The target was a bacterial EthD domain-containing protein, with the sequence: MIKMVFCVKRKPSISETDFYNYWLDMHGPLVSSKVEDLGIKRYVQSHTKRADLGNTASSGRGMKQAAFDGLAEIWWDSFEHLETVLATEPGQIAGAILAEDEARFIDMEASTIFFTEEHEVVASD

The starting binder was a nanobody, numbered sequentially along its chain: QVQLVETGGGLVQPGGSLRLSCAASGFTISIDTMGWARQVPGKGLEWVSRIYPDGDIYYQDSVKGRFTISRDNAKSTVYLQMNSLKPEDTAVYYCAKGPGWLTGDGELWGQGTQVTVSS

Folding the sequences together gives this model.
């Protein structure tokens, strides 16, 4: 499986409370409604918590980039599968709807997207 | 070359009607979110209406019941029918295309067309 990682920063005009509520309660169900058209196998939102703890760990290492407000993670079976669904009309329609909704609450200039292949180094019991 | 070209603006009296057209070239509008925004003098840019690929439509409250967005995919054209026009509707009206998802396609805007509502 492959994964898209969307490192999300909230729009400065939106409060933290309104941002996390919209992301989970409005955008989340919208993504869920498009899983078939987009071939999504798994979707997870990770909301940043304990920014004090993260800032301490980052400062101790000399890191200068501020934390993101969370991650959106989306899995597909393969890059070939992803490219196939994005070429279909239903996939393109679903994508346009998601892209427009993301622009309502995400600071695109401060956010980033990349793709990963996971390597499990330590398994859960 | 991809572009959006608006036409149909002009001077009209209060209570009058205008129909704006937005001709798209270089892409297929049927799979895109399309919309109209306006720049009102002394105010910022504001969304007026959007038409989504699945057929859902948004209107700003101040124009609801007076304005109608539609699209003709065969002609690659989006329309804004504006009825019962008020002086507050005076603005430059822009046609826009929303960005694609994971495709690299960005937002696209037209040049704008002036609508003036005045006695």
């Amino acid at each position: 499986m492959i994964k898209m990682v969307f490192c999300v920063k909230r729009k400065p005009s939106i409060s933290e409370t309104d941002f996390y509520n919209y992301w989970l309660d409005m955008h989340g169900p919208l993504v869920s409604s498009k899983v078939e058209d987009l071939g999504i196998k798994r979707y997870v939102q990770s909301h940043t918590k304990r920014a004090d703890l993260g800032n301490t760990a980052s400062s101790g290492r000399g890191m200068k980039q501020a934390a993101f407000d969370g991650l959106a993670e989306i899995w597909w079976d393969s890059f070939e599968h992803l490219e196939t669904v994005l070429a279909t009309e239903p996939g393109q329609i679903a994508g346009a709807i998601l892209a427009e909704d993301e622009a309502r609450f995400i600071d695109m200039e401060a956010s980033t997207i990349f793709f990963t292949e996971e390597h499990e180094v330590v398994a859960s019991d | 070359q991809v572009q959006l070209v608006e036409t149909g603006g002009g001077l009209v009296q209060p209570g009058g009607s205008l129909r704006l057209s937005c001709a798209a070239s270089g892409f297929t509008i049927s799979i895109d979110t399309m919309g109209w925004a306006r720049q009102v003098p002394g105010k910022g840019l504001e969304w007026v209406s959007r038409i989504y690929p699945d057929g859902d439509i948004y209107y700003q409250d101040s124009v609801k019941g007076r304005f109608t967005i539609s699209r003709d995919n065969a002609k690659s054209t989006v329309y804004l029918q504006m009825n019962s026009l008020k002086p507050e509707d005076t603005a430059v009206y822009y046609c826009a295309k929303g960005p694609g998802w994971l495709t690299g396609d960005g937002e696209l805007w037209g040049q704008g067309t002036q609508v003036t509502v005045s006695s």

Each effect reported here rests on a model's assessment of the interface, so structures and outcomes alike were computed, not measured.

The first mutant, Asp32Asn in CDR1, was a predicted improvement and became the parent for further mutations. The starting nanobody could not be placed reliably on the target, whereas the mutant took up a defined position, with Asn32 grazing the target's Ala96. So faint a contact hardly explained the gain, although removing a negative charge near a helical stretch of the target that carries several glutamates may have helped.

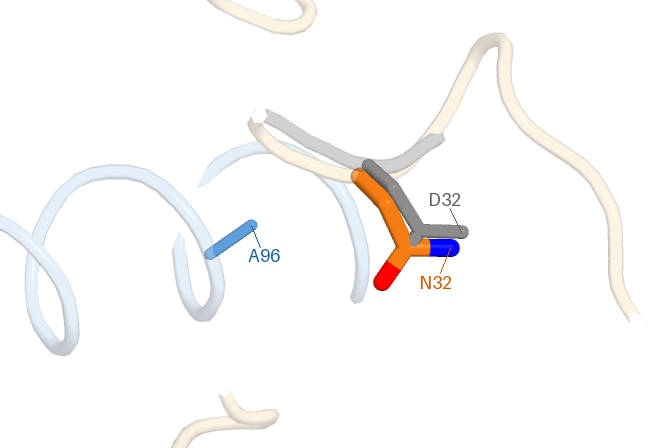
Asp32Asn beside target Ala96, with the old side chain in gray, the new one in orange and the target's residues in blue. In every panel, a dashed line is a polar contact in that particular model; some don't hold up in repeat predictions, and the text doesn't count them.

Given Leu102Val in CDR3, the mutant was expected to bind less well than the parent. Leu102 had rested against the target's Met4, Trp76 and Leu86, and with valine the model no longer found a dependable binding mode. Valine is one carbon shorter and branches next to the backbone, so it probably could not reach this hydrophobic cluster. Leucine was kept.

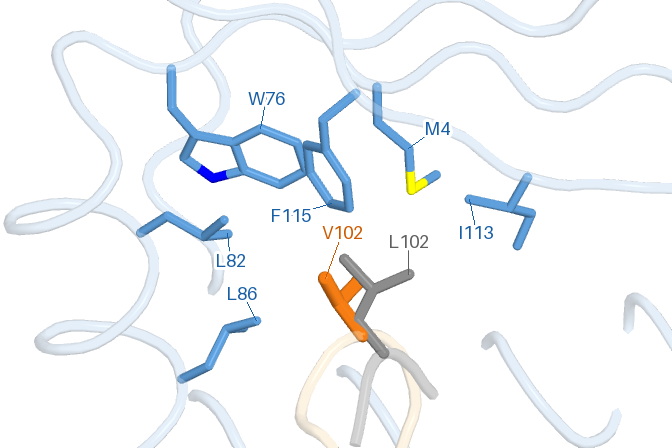
Leu102Val among target Met4, Trp76, Leu82, Leu86, Ile113 and Phe115.

With Asp54Gly in CDR2, predicted binding weakened. Asp54 had lain against the target's Ile97, and without it the placement of the nanobody became uncertain. Glycine both removes side-chain packing and frees the backbone, and either effect could have unsettled the loop.

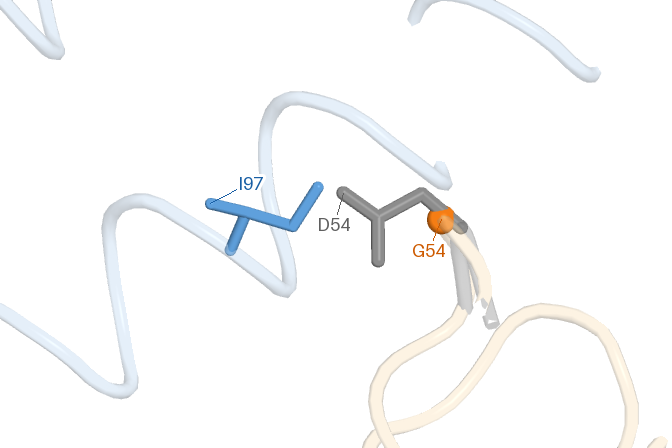
Asp54Gly, laid onto the parent's pose, beside target Ile97.

A second mutation at that position, Asp54Tyr, was a large predicted setback. An aromatic ring might seem a better partner than aspartate for the target's hydrophobic Ile97, but no convincing complex emerged. The ring may have been too bulky for the site, and Asp54 stayed.

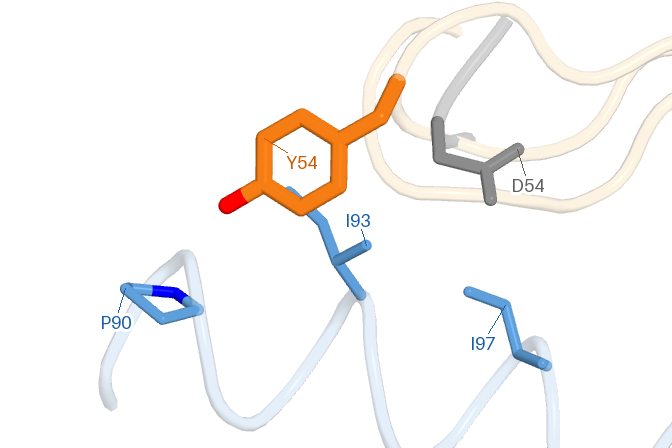
Asp54Tyr with target Pro90, Ile93 and Ile97.

Given Tyr52Leu + Gly106Lys, the mutant was expected to far surpass the parent in binding, and both mutations were carried forward. In CDR2, Tyr52 had hydrogen-bonded to the target's Glu100 and Arg104 while leaning on Glu100. Leu52 gave up those bonds but packed against both Ile97 and Glu100, and the binder's Thr103 gained a contact with target Leu86. Position 106, in CDR3, made no lasting contact as either glycine or lysine. Nonpolar packing on Ile97 may have been worth more than hydrogen bonds for which water competes, but the two mutations were not tested separately.

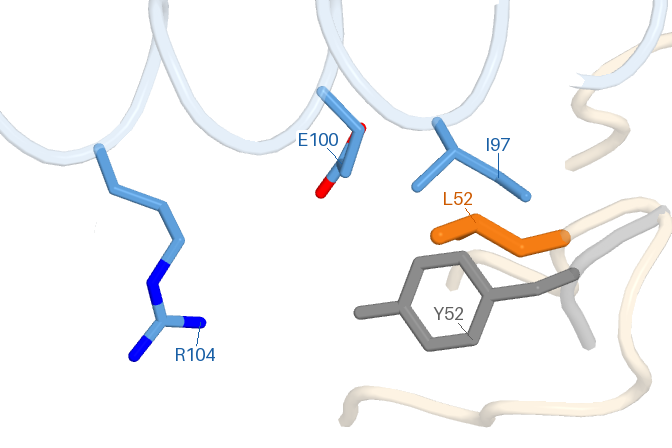
Tyr52Leu with target Ile97, Glu100 and Arg104.

With Ile31Tyr in CDR1, modelled binding held about steady. Tyrosine touched the same target residues as isoleucine, namely Glu89, Gln92 and Ile93, and added a hydrogen bond to Glu89. The new bond brought no clear benefit, perhaps because it only replaced bonds to water. The parent retained Ile31.

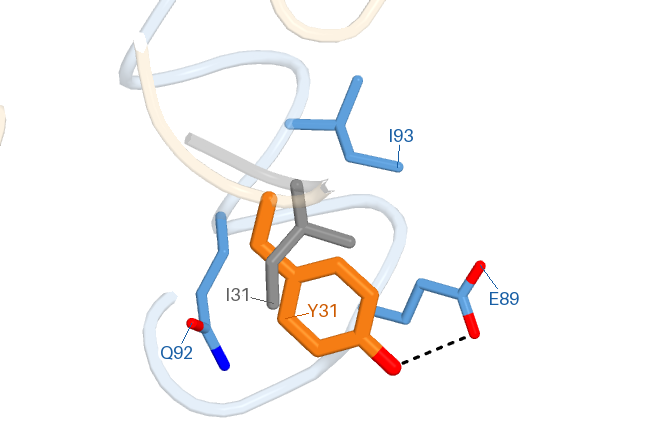
Ile31Tyr with target Glu89, Gln92 and Ile93.

The CDR2 pair Leu52Tyr + Tyr58Ser amounted to a predicted setback and was not retained. Tyr52 recovered its hydrogen bonds to the target's Glu100 and Arg104 but left Ile97, while Ser58 only brushed Arg104, against which Tyr58 had packed.

The changes spread through the interface. The binder's Thr33 and Leu102 gained contacts with target Glu100 and Leu86, respectively, and its Arg50 came near the similarly charged target Arg104. Meanwhile, its Pro53 and Thr103 lost their respective contacts with target Ala96 and Leu86. The result was consistent with a preference for leucine at position 52, although the serine could also have contributed.

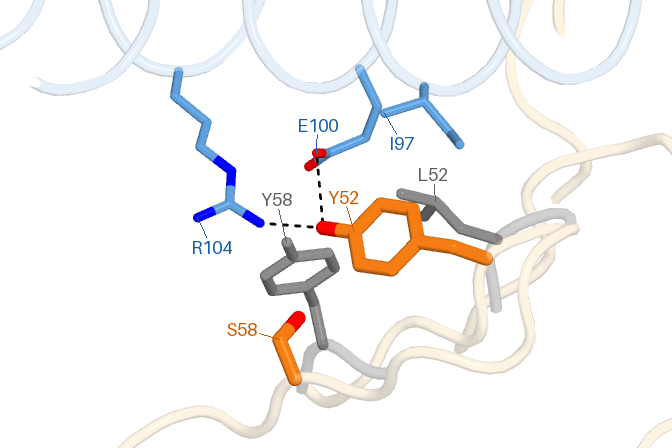
Leu52Tyr + Tyr58Ser with target Ile97, Glu100 and Arg104.

Given Tyr58Lys, the mutant was expected to bind better than the parent, and it became the new parent. The tyrosine's packing against target Arg104 gave way to a positive charge close to that same arginine. Such a pairing is ordinarily repulsive, so the local contact did not explain the gain. The binder's Leu102 also picked up a contact with target Leu86, which suggested a small adjustment in how the nanobody sat.

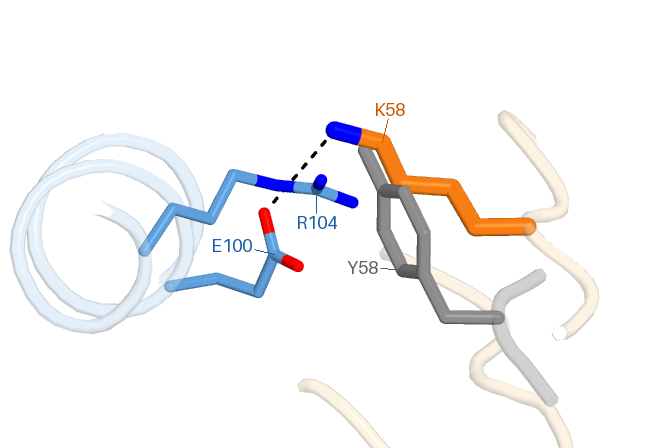
Tyr58Lys with target Glu100 and Arg104.

With Ile31Gln, computed binding declined, and isoleucine was kept. Glutamine still touched the target's Glu89 and Ile93, but the binder's Leu102 lost its contact with target Leu86. Since tyrosine had been tolerated here, position 31 appeared to need a substantial nonpolar surface against Ile93, which isoleucine and an aromatic ring supply better than glutamine does.

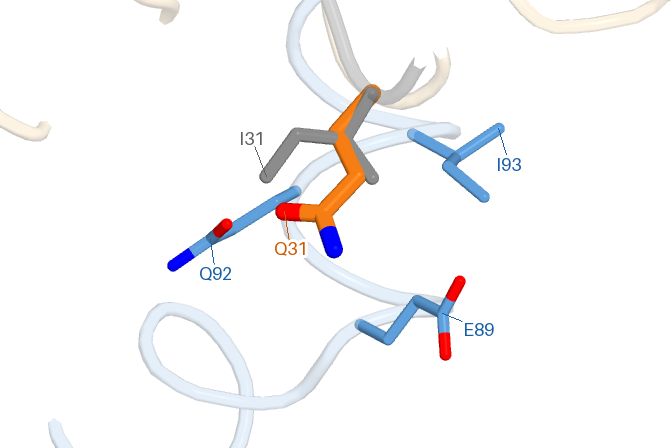
Ile31Gln with target Glu89, Gln92 and Ile93.

Pro53Met, in CDR2, was a severe setback in the predictions. Pro53 had fitted against Ile93 and Ala96 on a target helix, and the mutant could not be positioned with any certainty. Proline is compact and restricts the backbone, so a long, flexible methionine may have both crowded the helix and loosened the loop. Proline remained.

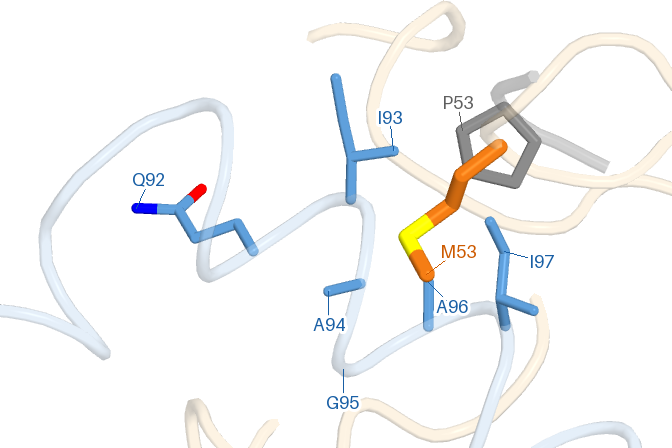
Pro53Met, laid onto the parent's pose, beside target residues Gln92 through Ile97.

Given Asp54Arg, the mutant was expected to fall far short of the parent in binding. Arginine lay against the target's Ile93, whereas aspartate had touched Ile97, a helical turn away. Its length or its reversed charge may have been responsible. With glycine, tyrosine and arginine all faring worse than aspartate, the position seemed to suit a short, possibly acidic side chain.

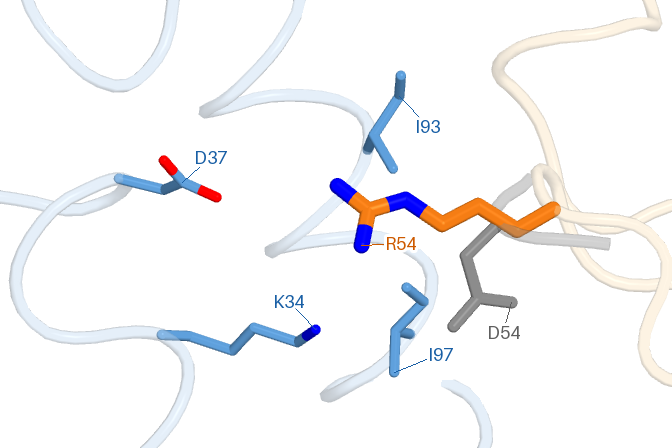
Asp54Arg with target Lys34, Asp37, Ile93 and Ile97.

With Thr103Phe in CDR3, predicted binding dropped sharply. Threonine had touched only the target's Leu86, while phenylalanine reached Leu82, Glu83 and Phe115 as well. These added contacts, mostly hydrophobic, did not account for the loss. Accommodating the ring may have strained the loop, and the smaller threonine was kept.

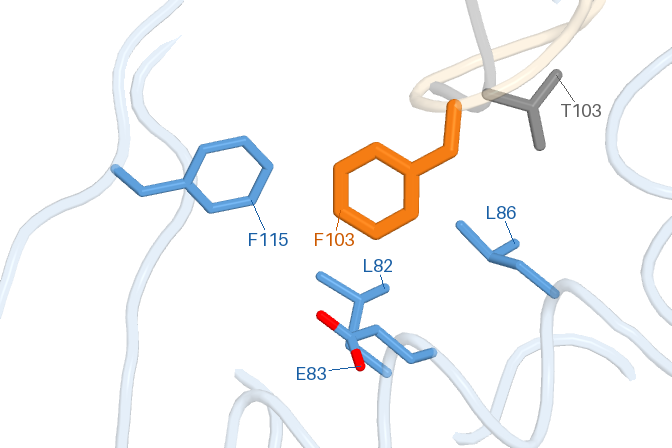
Thr103Phe with target Leu82, Glu83, Leu86 and Phe115.

Pro53Trp was a major predicted setback. Where proline had nestled against the target's Ile93 and Ala96, tryptophan left the nanobody without a well-defined position. As with methionine, the likely causes were too much bulk against the helix and the loss of proline's hold on the backbone.

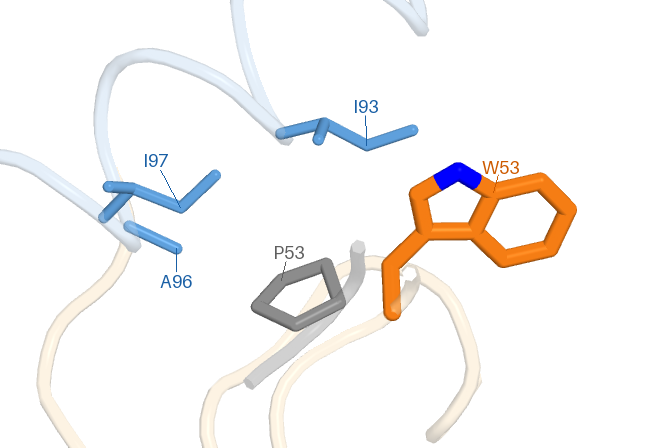
Pro53Trp, laid onto the parent's pose, beside target Ile93, Ala96 and Ile97.

Given Asn32Asp + Leu52Tyr, which restored two starting residues, the mutant was expected to bind far more weakly than the parent. Asp32 skimmed the target's Ala96 just as asparagine had. Tyr52 preserved the packing against target Ile97 and Glu100 and added hydrogen bonds to Glu100 and Arg104. Elsewhere, the binder's Thr33 met target Glu100, its Asp54 formed a salt bridge with target Lys34, its Pro53 shifted from target Ala96 to Ile97, and its Lys58 no longer lay near target Arg104.

Most of these changes looked favorable, so the contacts offered little explanation, and contact with Ile97 alone could not account for any advantage of leucine. Both mutants that restored Tyr52 separated Pro53 from target Ala96, hinting that the ring displaced CDR2, but the returning charge at position 32 may also have mattered. Neither mutation was kept.

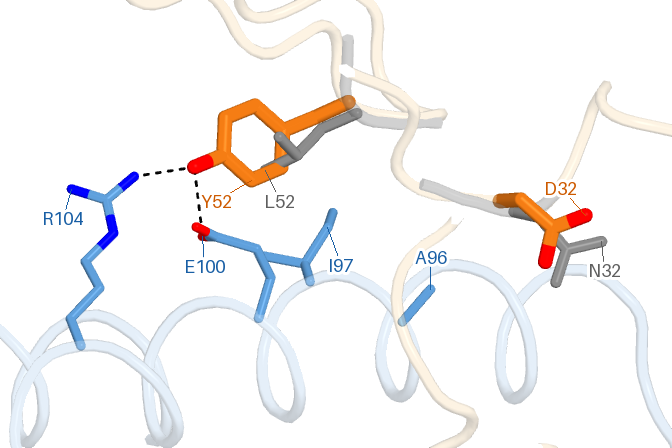
Asn32Asp + Leu52Tyr with target Ala96, Ile97, Glu100 and Arg104.

With Lys58Asn + Trp101Met, modelled binding weakened greatly. In the parent, Trp101 of CDR3 filled a pocket lined by the target's Leu38, Ile74, Trp76, Leu86, Gly95, Leu98 and Ala99, and it hydrogen-bonded to target Glu102. Lys58 merely sat near target Arg104. The mutant gave no reliable complex and was set aside. Methionine offers neither the broad face of an indole ring nor its NH donor, making it the likelier cause, although a contribution from Asn58 could not be excluded.

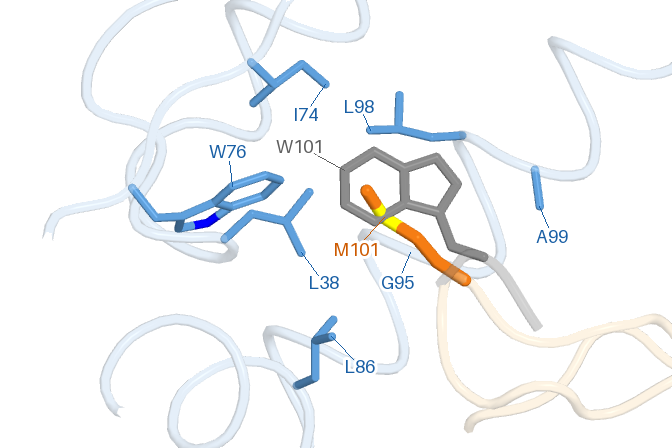
Trp101Met among target Leu38, Ile74, Trp76, Leu86, Gly95, Leu98 and Ala99.

Asn32Ile + Trp101Phe was likewise a large predicted setback. Asn32 had made only glancing contact with the target's Ala96, whereas Trp101 had occupied the pocket, and with both replaced the binding mode was unresolved. Phenylalanine is aromatic, but it is smaller than tryptophan and cannot donate the hydrogen bond to target Glu102. That plausibly explained the loss, though the effect of Ile32 was not isolated.

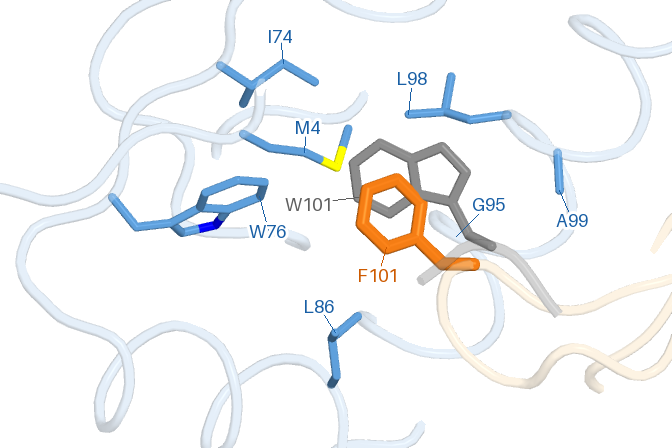
Trp101Phe among target Met4, Ile74, Trp76, Leu86, Gly95, Leu98 and Ala99.

The best design of the series therefore carried Asp32Asn + Tyr52Leu + Tyr58Lys + Gly106Lys. It was predicted to bind far better than the starting nanobody, and its interface was modelled with confidence.

Its sequence was: QVQLVETGGGLVQPGGSLRLSCAASGFTISINTMGWARQVPGKGLEWVSRILPDGDIKYQDSVKGRFTISRDNAKSTVYLQMNSLKPEDTAVYYCAKGPGWLTGDKELWGQGTQVTVSS

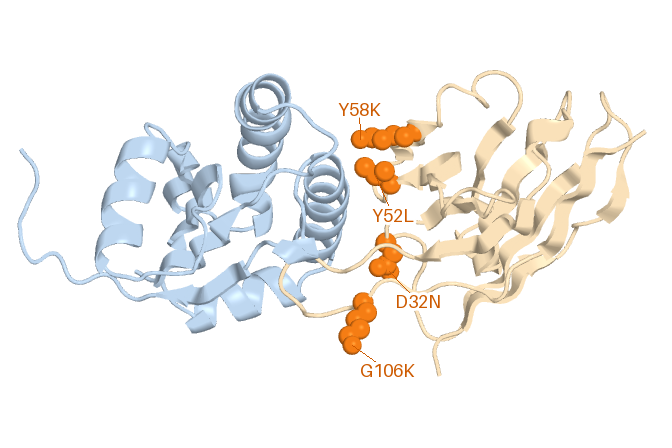
The whole final complex, with the target in pale blue, the binder in pale orange and the side chains that differ from the start as orange spheres.

Taken together, the predictions favored a binder that anchored CDR3 in the target's hydrophobic pocket. Trp101 supplied a large ring and a hydrogen bond to target Glu102, Leu102 had the reach to meet target Met4, Trp76 and Leu86, and a small Thr103 rested on target Leu86.

Along the target's helical surface from Glu89 to Arg104, the predictions favored isoleucine or tyrosine at binder position 31, neutral asparagine over aspartate at 32, compact proline at 53 and short aspartate at 54. Leucine appeared preferable to tyrosine at 52, although that position was never changed alone. The binder's Arg50 formed a salt bridge with target Glu100 but went untested. Lysine was preferred to tyrosine at 58 despite the nearby target Arg104, while Lys106 had no demonstrated role of its own.

The changes to avoid, by these predictions, were shrinking the hydrophobic side chain at 102 and probably at 101, adding bulk at 53, 54 or 103, removing the side chain at 54, and placing a polar glutamine at 31. Extra hydrogen bonds or contacts did not by themselves improve predicted binding, and the target seemed instead to favor side chains sized to the space available.